# Redesigning a minibinder against VanB

The target was the bacterial vanillate O-demethylase oxidoreductase VanB.

Target sequence: MKHTIIKQIEIAAPVSKVWRALTDHRQFGEWFHAKIDSPFVVGGTSTGSVNCSGCESHEWKVIIEKMEPETYFAYRWHPFGVDDKRDFAQGRATLVEFRLTPIATGTLLQVTESGFEHLPDDRRDEAFRMNTGGWEMQLENIARYAAENR

Starting binder: MKVEKTRKELIAVASKYISGLGFLWVYQSLEKSMSPGETIVFDLDNDEFESDLDEVIFEALKREEEDQQ

Modelled complex:
């Protein structure tokens, strides 16, 4: 069965600010809680780390799929197997898509994540559950970040 | 089988068995909900959960237990 995460939030900020929060690698890292090594490049691999107090550093590694200014940003990511090259080589990455729509009070930001059917059967539901909670939290993070005077 | 974990211990288990967005969710949720010295008891024989967060943490704890055998 196909599983797709669909979450959205209204952000009290203009589309241009939300776009910068998504696509400036330093801003993305601030609300997402990652240190991203370099600017995003379509077709390129974005690397970095997810840091936490008192734990091992995790790899940030995604492939930038598309960037349409102020409208659409997408990347591919593997929810599990942080160091498992098999999963990327076998096309076992999910697709994360952000869509921005201007609205009277600011910006409607929608995130979707799809392609969970490509993950190993025994971990597919776990990935979906974790990322559902994760996107709900991260939408709140970017909304707070973008709405502040930055 | 019951295990008792501090916030730091739960984050360490999560960081080993959960990655990416899911780990950040668990990490930030635990930082909001637990004091540094607080502990939580998980019953590894009880698979009914009040939240998705508890279920995800339970699955990581189960993997830790399995790896230690």
């Amino acid at each position: 069965m196909k599983h797709t995460i669909i979450k959205q939030i209204e952000i009290a900020a203009p589309v241009s600010k939300v776009w910068r929060a998504l696509t400036d690698h330093r801003q993305f890292g601030e609300w997402f809680h990652a240190k991203i090594d370099s600017p995003f490049v379509v077709g390129g691999t974005s690397t970095g780390s997810v840091n936490c107090s008192g734990c091992e550093s995790h790899e940030w590694k995604v492939i930038i799929e598309k960037m349409e200014p102020e409208t659409y940003f997408a990347y591919r990511w593997h929810p599990f197997g942080v160091d498992d090259k098999r999963d990327f080589a076998q096309g076992r990455a999910t697709l994360v898509e952000f869509r921005l729509t201007p609205i009277a009070t600011g910006t409607l930001l929608q995130v979707t994540e799809s392609g969970f059917e490509h993950l190993p059967d025994d971990r597919r539901d776990e990935a979906f559950r974790m990322n559902t909670g994760g996107w709900e939290m991260q939408l709140e993070n970017i909304a707070r970040y973008a709405a502040e005077n930055r | 089988m019951k295990v008792e974990k501090t916030r730091k211990e739960l984050i360490a288990v999560a960081s080993k068995y959960i990655s990416g967005l899911g780990f950040l969710w668990v990490y930030q949720s635990l930082e909001k909900s637990m004091s540094p010295g607080e502990t939580i008891v998980f019953d590894l024989d009880n698979d009914e959960f009040e939240s998705d967060l508890d279920e995800v943490i339970f699955e990581a704890l189960k993997r830790e237990e399995e790896d230690q055998q």

All structures and effects on binding described here were computed, so they are plausible guesses rather than measurements.

Step 1. S19I+G22A+E55D was applied to the starting binder. S19 had hydrogen-bonded to the backbone of target P79, G22 had grazed target M130 and N131, and E55 had formed a salt bridge with target R129. When the trio was modeled, the complex was essentially unaffected. I19 met target H58, F80 and G81, A22 reached M130, and D55 kept the bridge, while binder E59 lost its own bridge to R129. Gains and losses may have canceled, and the start remained the running best.

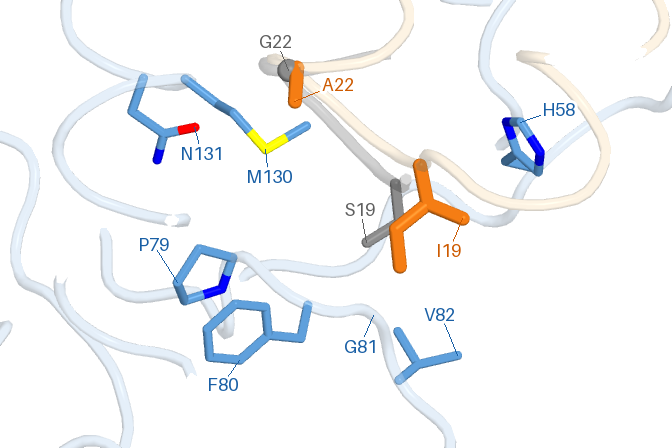
S19I and G22A near target H58, P79, F80 and M130, with old side chains gray, new ones orange and target residues blue. These views use one predicted model apiece and draw its polar contacts as dashes; some don't hold up in repeat predictions, and the text doesn't count them.

Step 2. F23W enlarged a helix 2 residue that lay against target C52, C55 and H58. Applied to this binder, it was predicted to be detrimental to binding and was dropped. W23 touched the same three residues, so it may have added bulk without finding new partners.

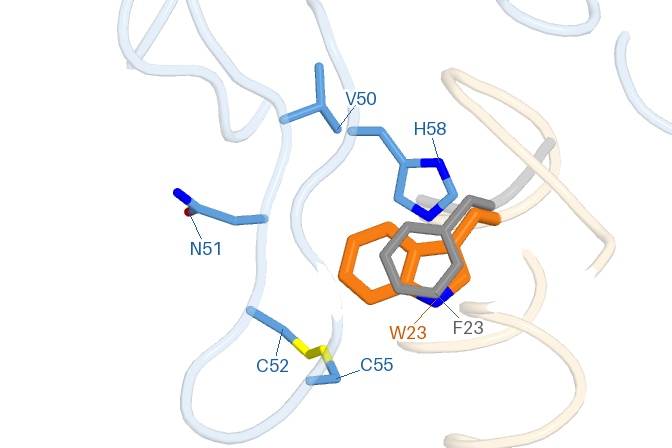
F23W beside target C52, C55 and H58.

Step 3. S19I+F23W+D52L revisited the serine near target P79 and the phenylalanine near target H58, and replaced an aspartate resting against target R129. The model suggested that the combination enhanced recognition of VanB, making it the running best. I19 contacted target F80, R123, E126 and A127, W23 reached target V50 and hydrogen-bonded to H58, and L52 stayed against R129. The backbones of binder G20 and L21 gained hydrogen bonds to target P79 and N131, respectively. A reseated loop may have accommodated the tryptophan, but no single substitution could be credited.

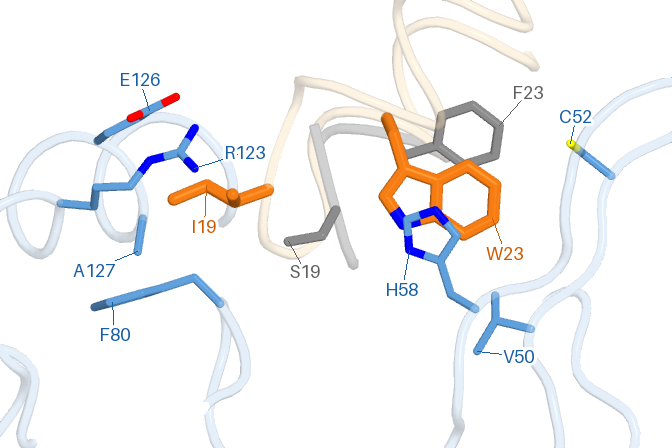
S19I and F23W near target V50, H58, F80 and E126, with the old binder laid onto the new pose.

Step 4. R63Y replaced a helix 3 arginine that formed a salt bridge with target E126 but sat near the positive target R123. When it was modeled, the complex was about as stable as before, and R63 stayed. The tyrosine hardly reached either residue, so losing an attraction perhaps offset losing a repulsion.

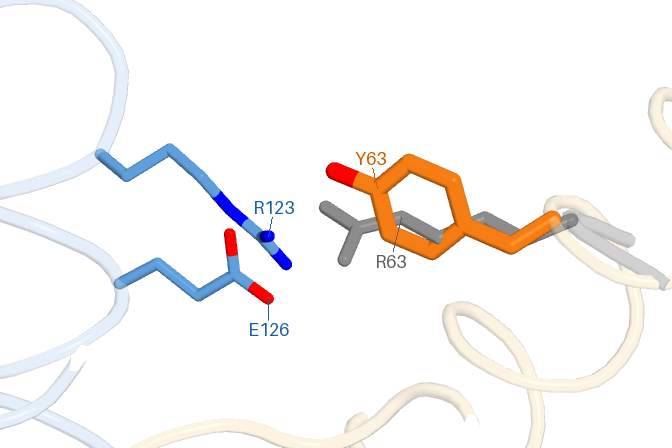
R63Y beside target R123 and E126.

Step 5. L21K changed a helix 2 leucine nestled among target F32, W77, N131, G134 and W135. It was predicted to be highly detrimental to binding and was discarded. The binder could no longer be placed reliably on VanB, probably because burying a charge in this largely aromatic pocket is costly.

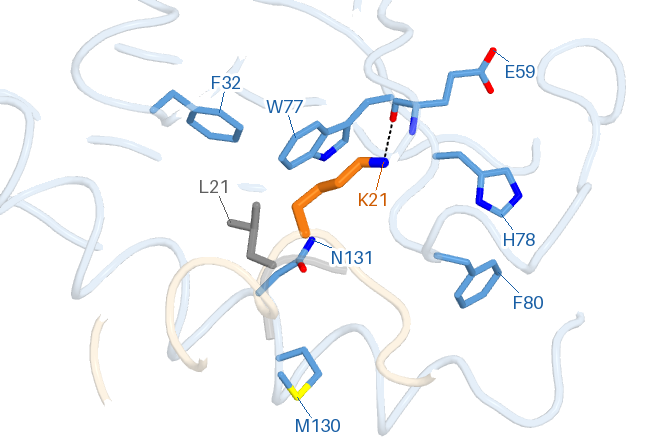
L21K near target F32, W77, M130 and N131.

Step 6. Y27Q replaced a helix 2 tyrosine that touched target C52 and hydrogen-bonded to the backbone of target S53. The model suggested enhanced recognition, and this became the running best. Q27 kept both interactions and added a hydrogen bond to the backbone of target N51. Binder K8 and E31 gained contacts with target G54 and S53, respectively, while binder I11 and S15 drew away from target C55. Glutamine's flexible amide likely suited this loop's backbone better.

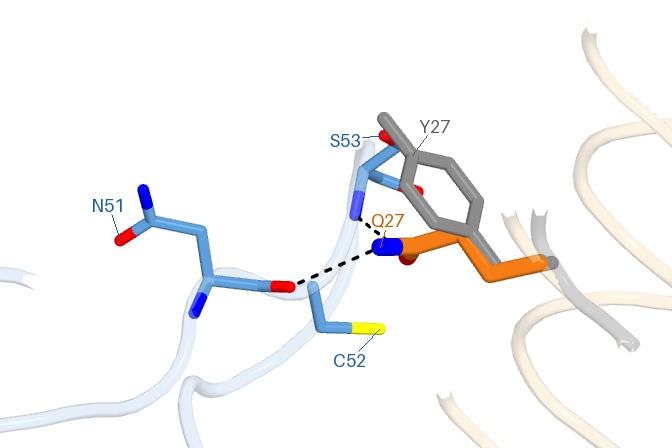
Y27Q beside target N51, C52 and S53.

Step 7. I19W enlarged the loop residue lying against target F80, R123, E126 and A127. When it was modeled, the complex was strongly destabilized, so I19 stayed. Tryptophan kept F80 and R123 but traded E126 and A127 for target G81 and D84, suggesting that it could not fit where isoleucine had.

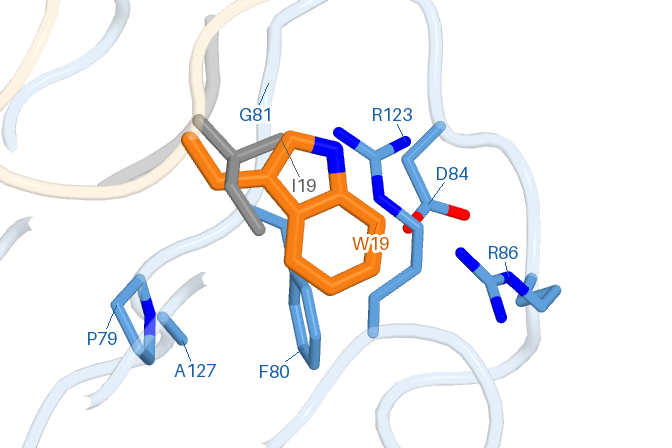
I19W near target F80, G81, D84 and R123.

Step 8. A12N altered a helix 1 alanine that only brushed target C55. It was predicted to be neutral for binding and was not kept. Asparagine made equally little contact, as might be expected at the edge of an interface.

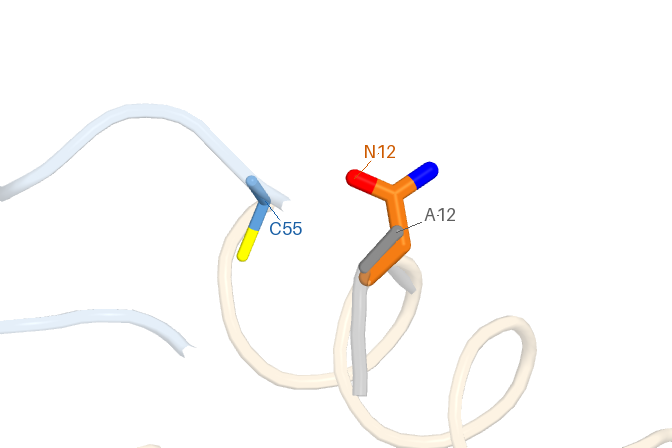
A12N beside target C55.

Step 9. E59P replaced a helix 3 glutamate that formed a salt bridge with target R129. The model suggested that it severely hindered recognition, and it was dropped. No dependable binding arrangement emerged. Since the same bridge had vanished in step 1 without net harm, proline's disruption of the helix seemed the likelier cause.

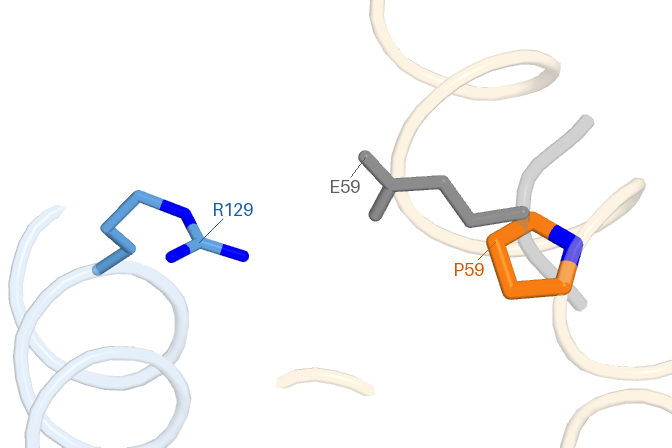
E59P beside target R129.

Step 10. Y17E changed a helix 1 tyrosine with only glancing contact to target R123 and E126. When it was modeled, the complex was greatly destabilized, and Y17 was retained. The binder's placement became uncertain, which such slight contacts did not explain. The tyrosine may have supported the binder's own fold.

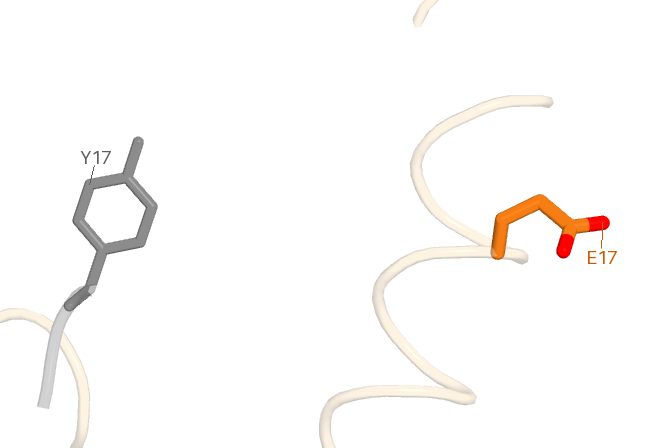
Y17E laid onto the earlier design's pose, with no target residue close enough to be drawn.

Step 11. I11F+I19H+K32E changed three positions. I11 had skimmed target C52, S53 and C55, I19 had sat among target F80, R123, E126 and A127, and K32 had been near the like-charged target R144. The set was predicted to be very detrimental to binding and was discarded. F11 met S53, H19 retained only F80, and E32 scarcely reached R144. The contacts lost at position 19 were a plausible cause, though this step did not isolate them.

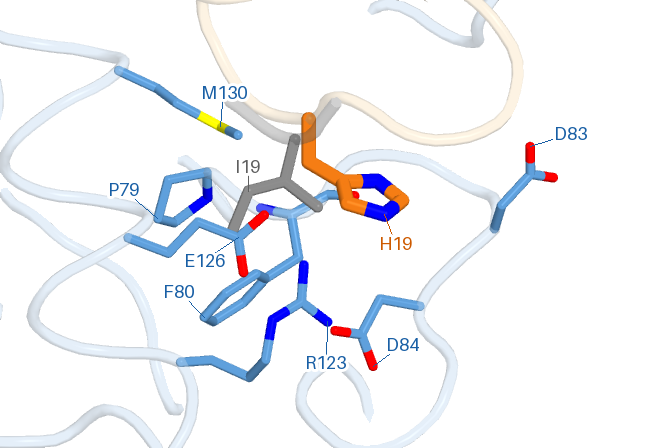
I19H near target F80, R123 and E126.

Step 12. E31L replaced a helix 2 glutamate hydrogen-bonded to target S53. The model suggested little effect on recognition, and the running best stood. Leucine leaned against the same serine, so a nonpolar contact apparently served about as well as the hydrogen bond.

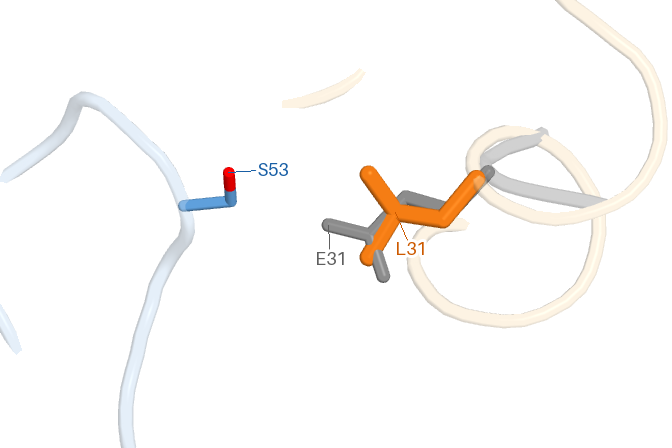
E31L beside target S53.

Step 13. I19D put a charge where isoleucine touched target F80, R123, E126 and A127. When it was modeled, the complex was sharply destabilized, and the substitution was dropped. Aspartate kept F80, formed a salt bridge with R123 and hydrogen-bonded to the backbone of target G81, but also approached the acidic target D83 and E126. Repulsion and lost nonpolar contact probably outweighed the new bonds.

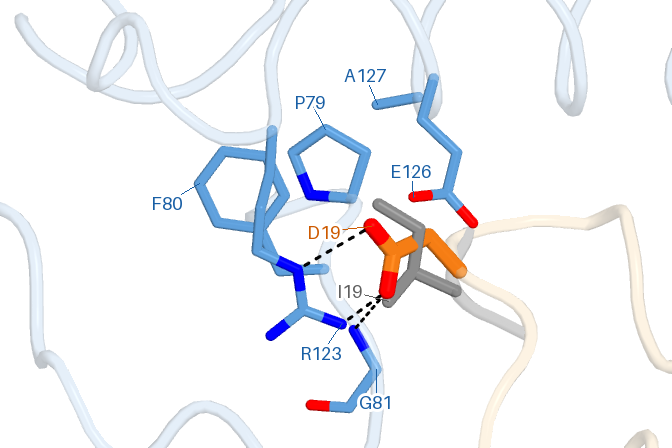
I19D near target F80, G81, R123 and E126.

Step 14. I19F offered those same four neighbors of isoleucine a nonpolar ring. It was predicted to be strongly detrimental to binding, and I19 stayed. Phenylalanine touched target R123 and E126 but lost F80 and A127. The site seemed to require isoleucine's compact, branched shape as well as its nonpolar character.

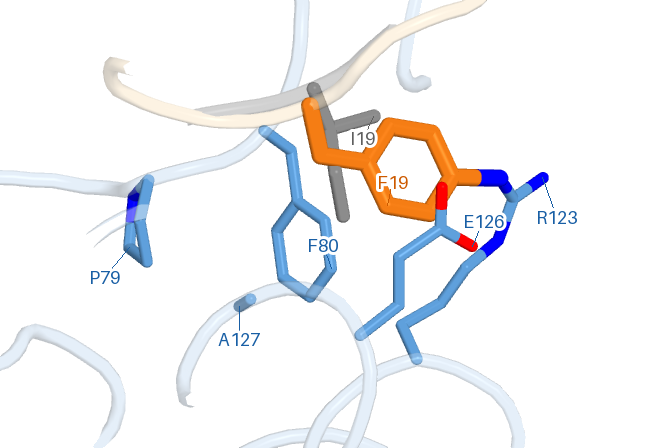
I19F near target F80, R123, E126 and A127.

Step 15. V56A trimmed a helix 3 valine resting on target M130. The model suggested that it enhanced recognition, and it became the running best. A56 still touched M130, while binder W25 gained contact with target G133 and G134, and binder L52 with target R129. The smaller side chain may have let the helices settle closer, although binder E59 lost its salt bridge.

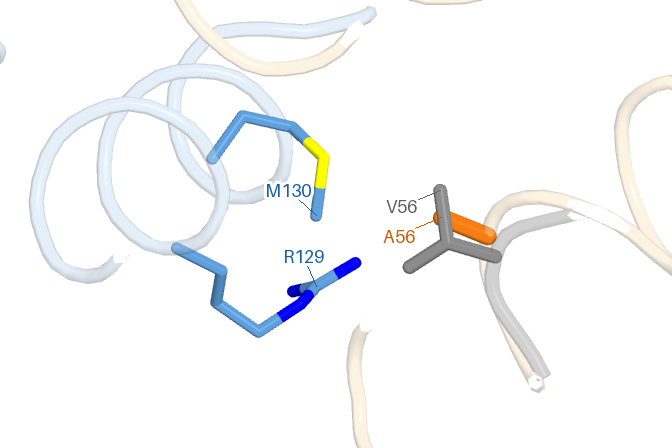
V56A beside target R129 and M130.

Step 16. A56L enlarged that alanine, which lay against target M130. When it was modeled, the complex was destabilized, so A56 stayed. Leucine still met M130, but binder L52 lost target R129 and M130, and binder W25 lost target G134. Like valine, it probably propped neighboring residues away from VanB.

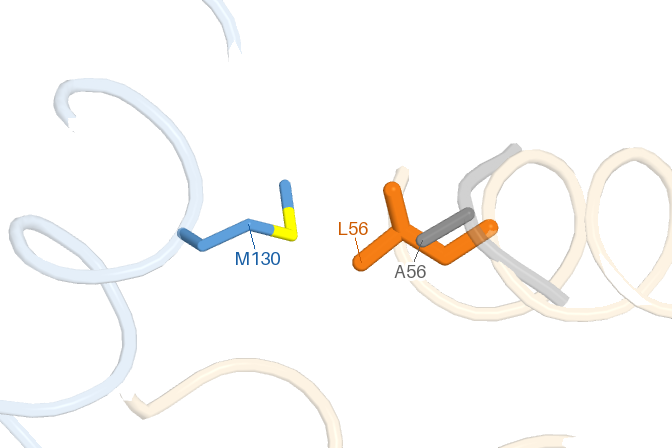
A56L beside target M130.

The best design overall came from step 15. It carried S19I+F23W+Y27Q+D52L+V56A and was predicted to bind far better than the start, with a confidently modeled interface.

Final binder: MKVEKTRKELIAVASKYIIGLGWLWVQQSLEKSMSPGETIVFDLDNDEFESLLDEAIFEALKREEEDQQ

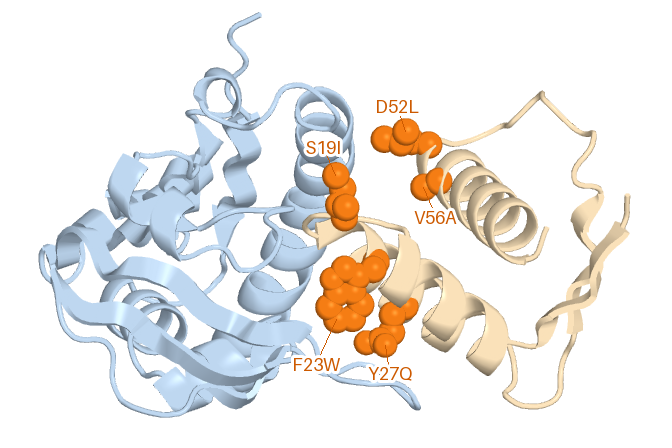
The whole final complex, with the target pale blue, the binder pale orange and side chains that differ from the start as orange spheres.

For this target, the predictions favored a closely fitted nonpolar center. Binder L21 occupied the pocket lined by target F32, W77 and W135, and binder I19 lay between target F80 and A127. Around target M130, they favored a small residue at binder position 56, which appeared to help binder W25 and L52 reach the target helix. Along target N51 to S53, they favored glutamine at binder position 27, hydrogen-bonding to the backbone. Binder W23 contacted target H58, but was favored only together with I19 and L52.

The predictions argued against lysine at binder position 21, aromatic or acidic residues at 19, bulk at 56, proline at 59 and glutamate at 17. Binder positions 12, 31 and 63 each tolerated the one substitution tried. Overall, side-chain fit and backbone hydrogen bonds seemed to be favored over salt bridges.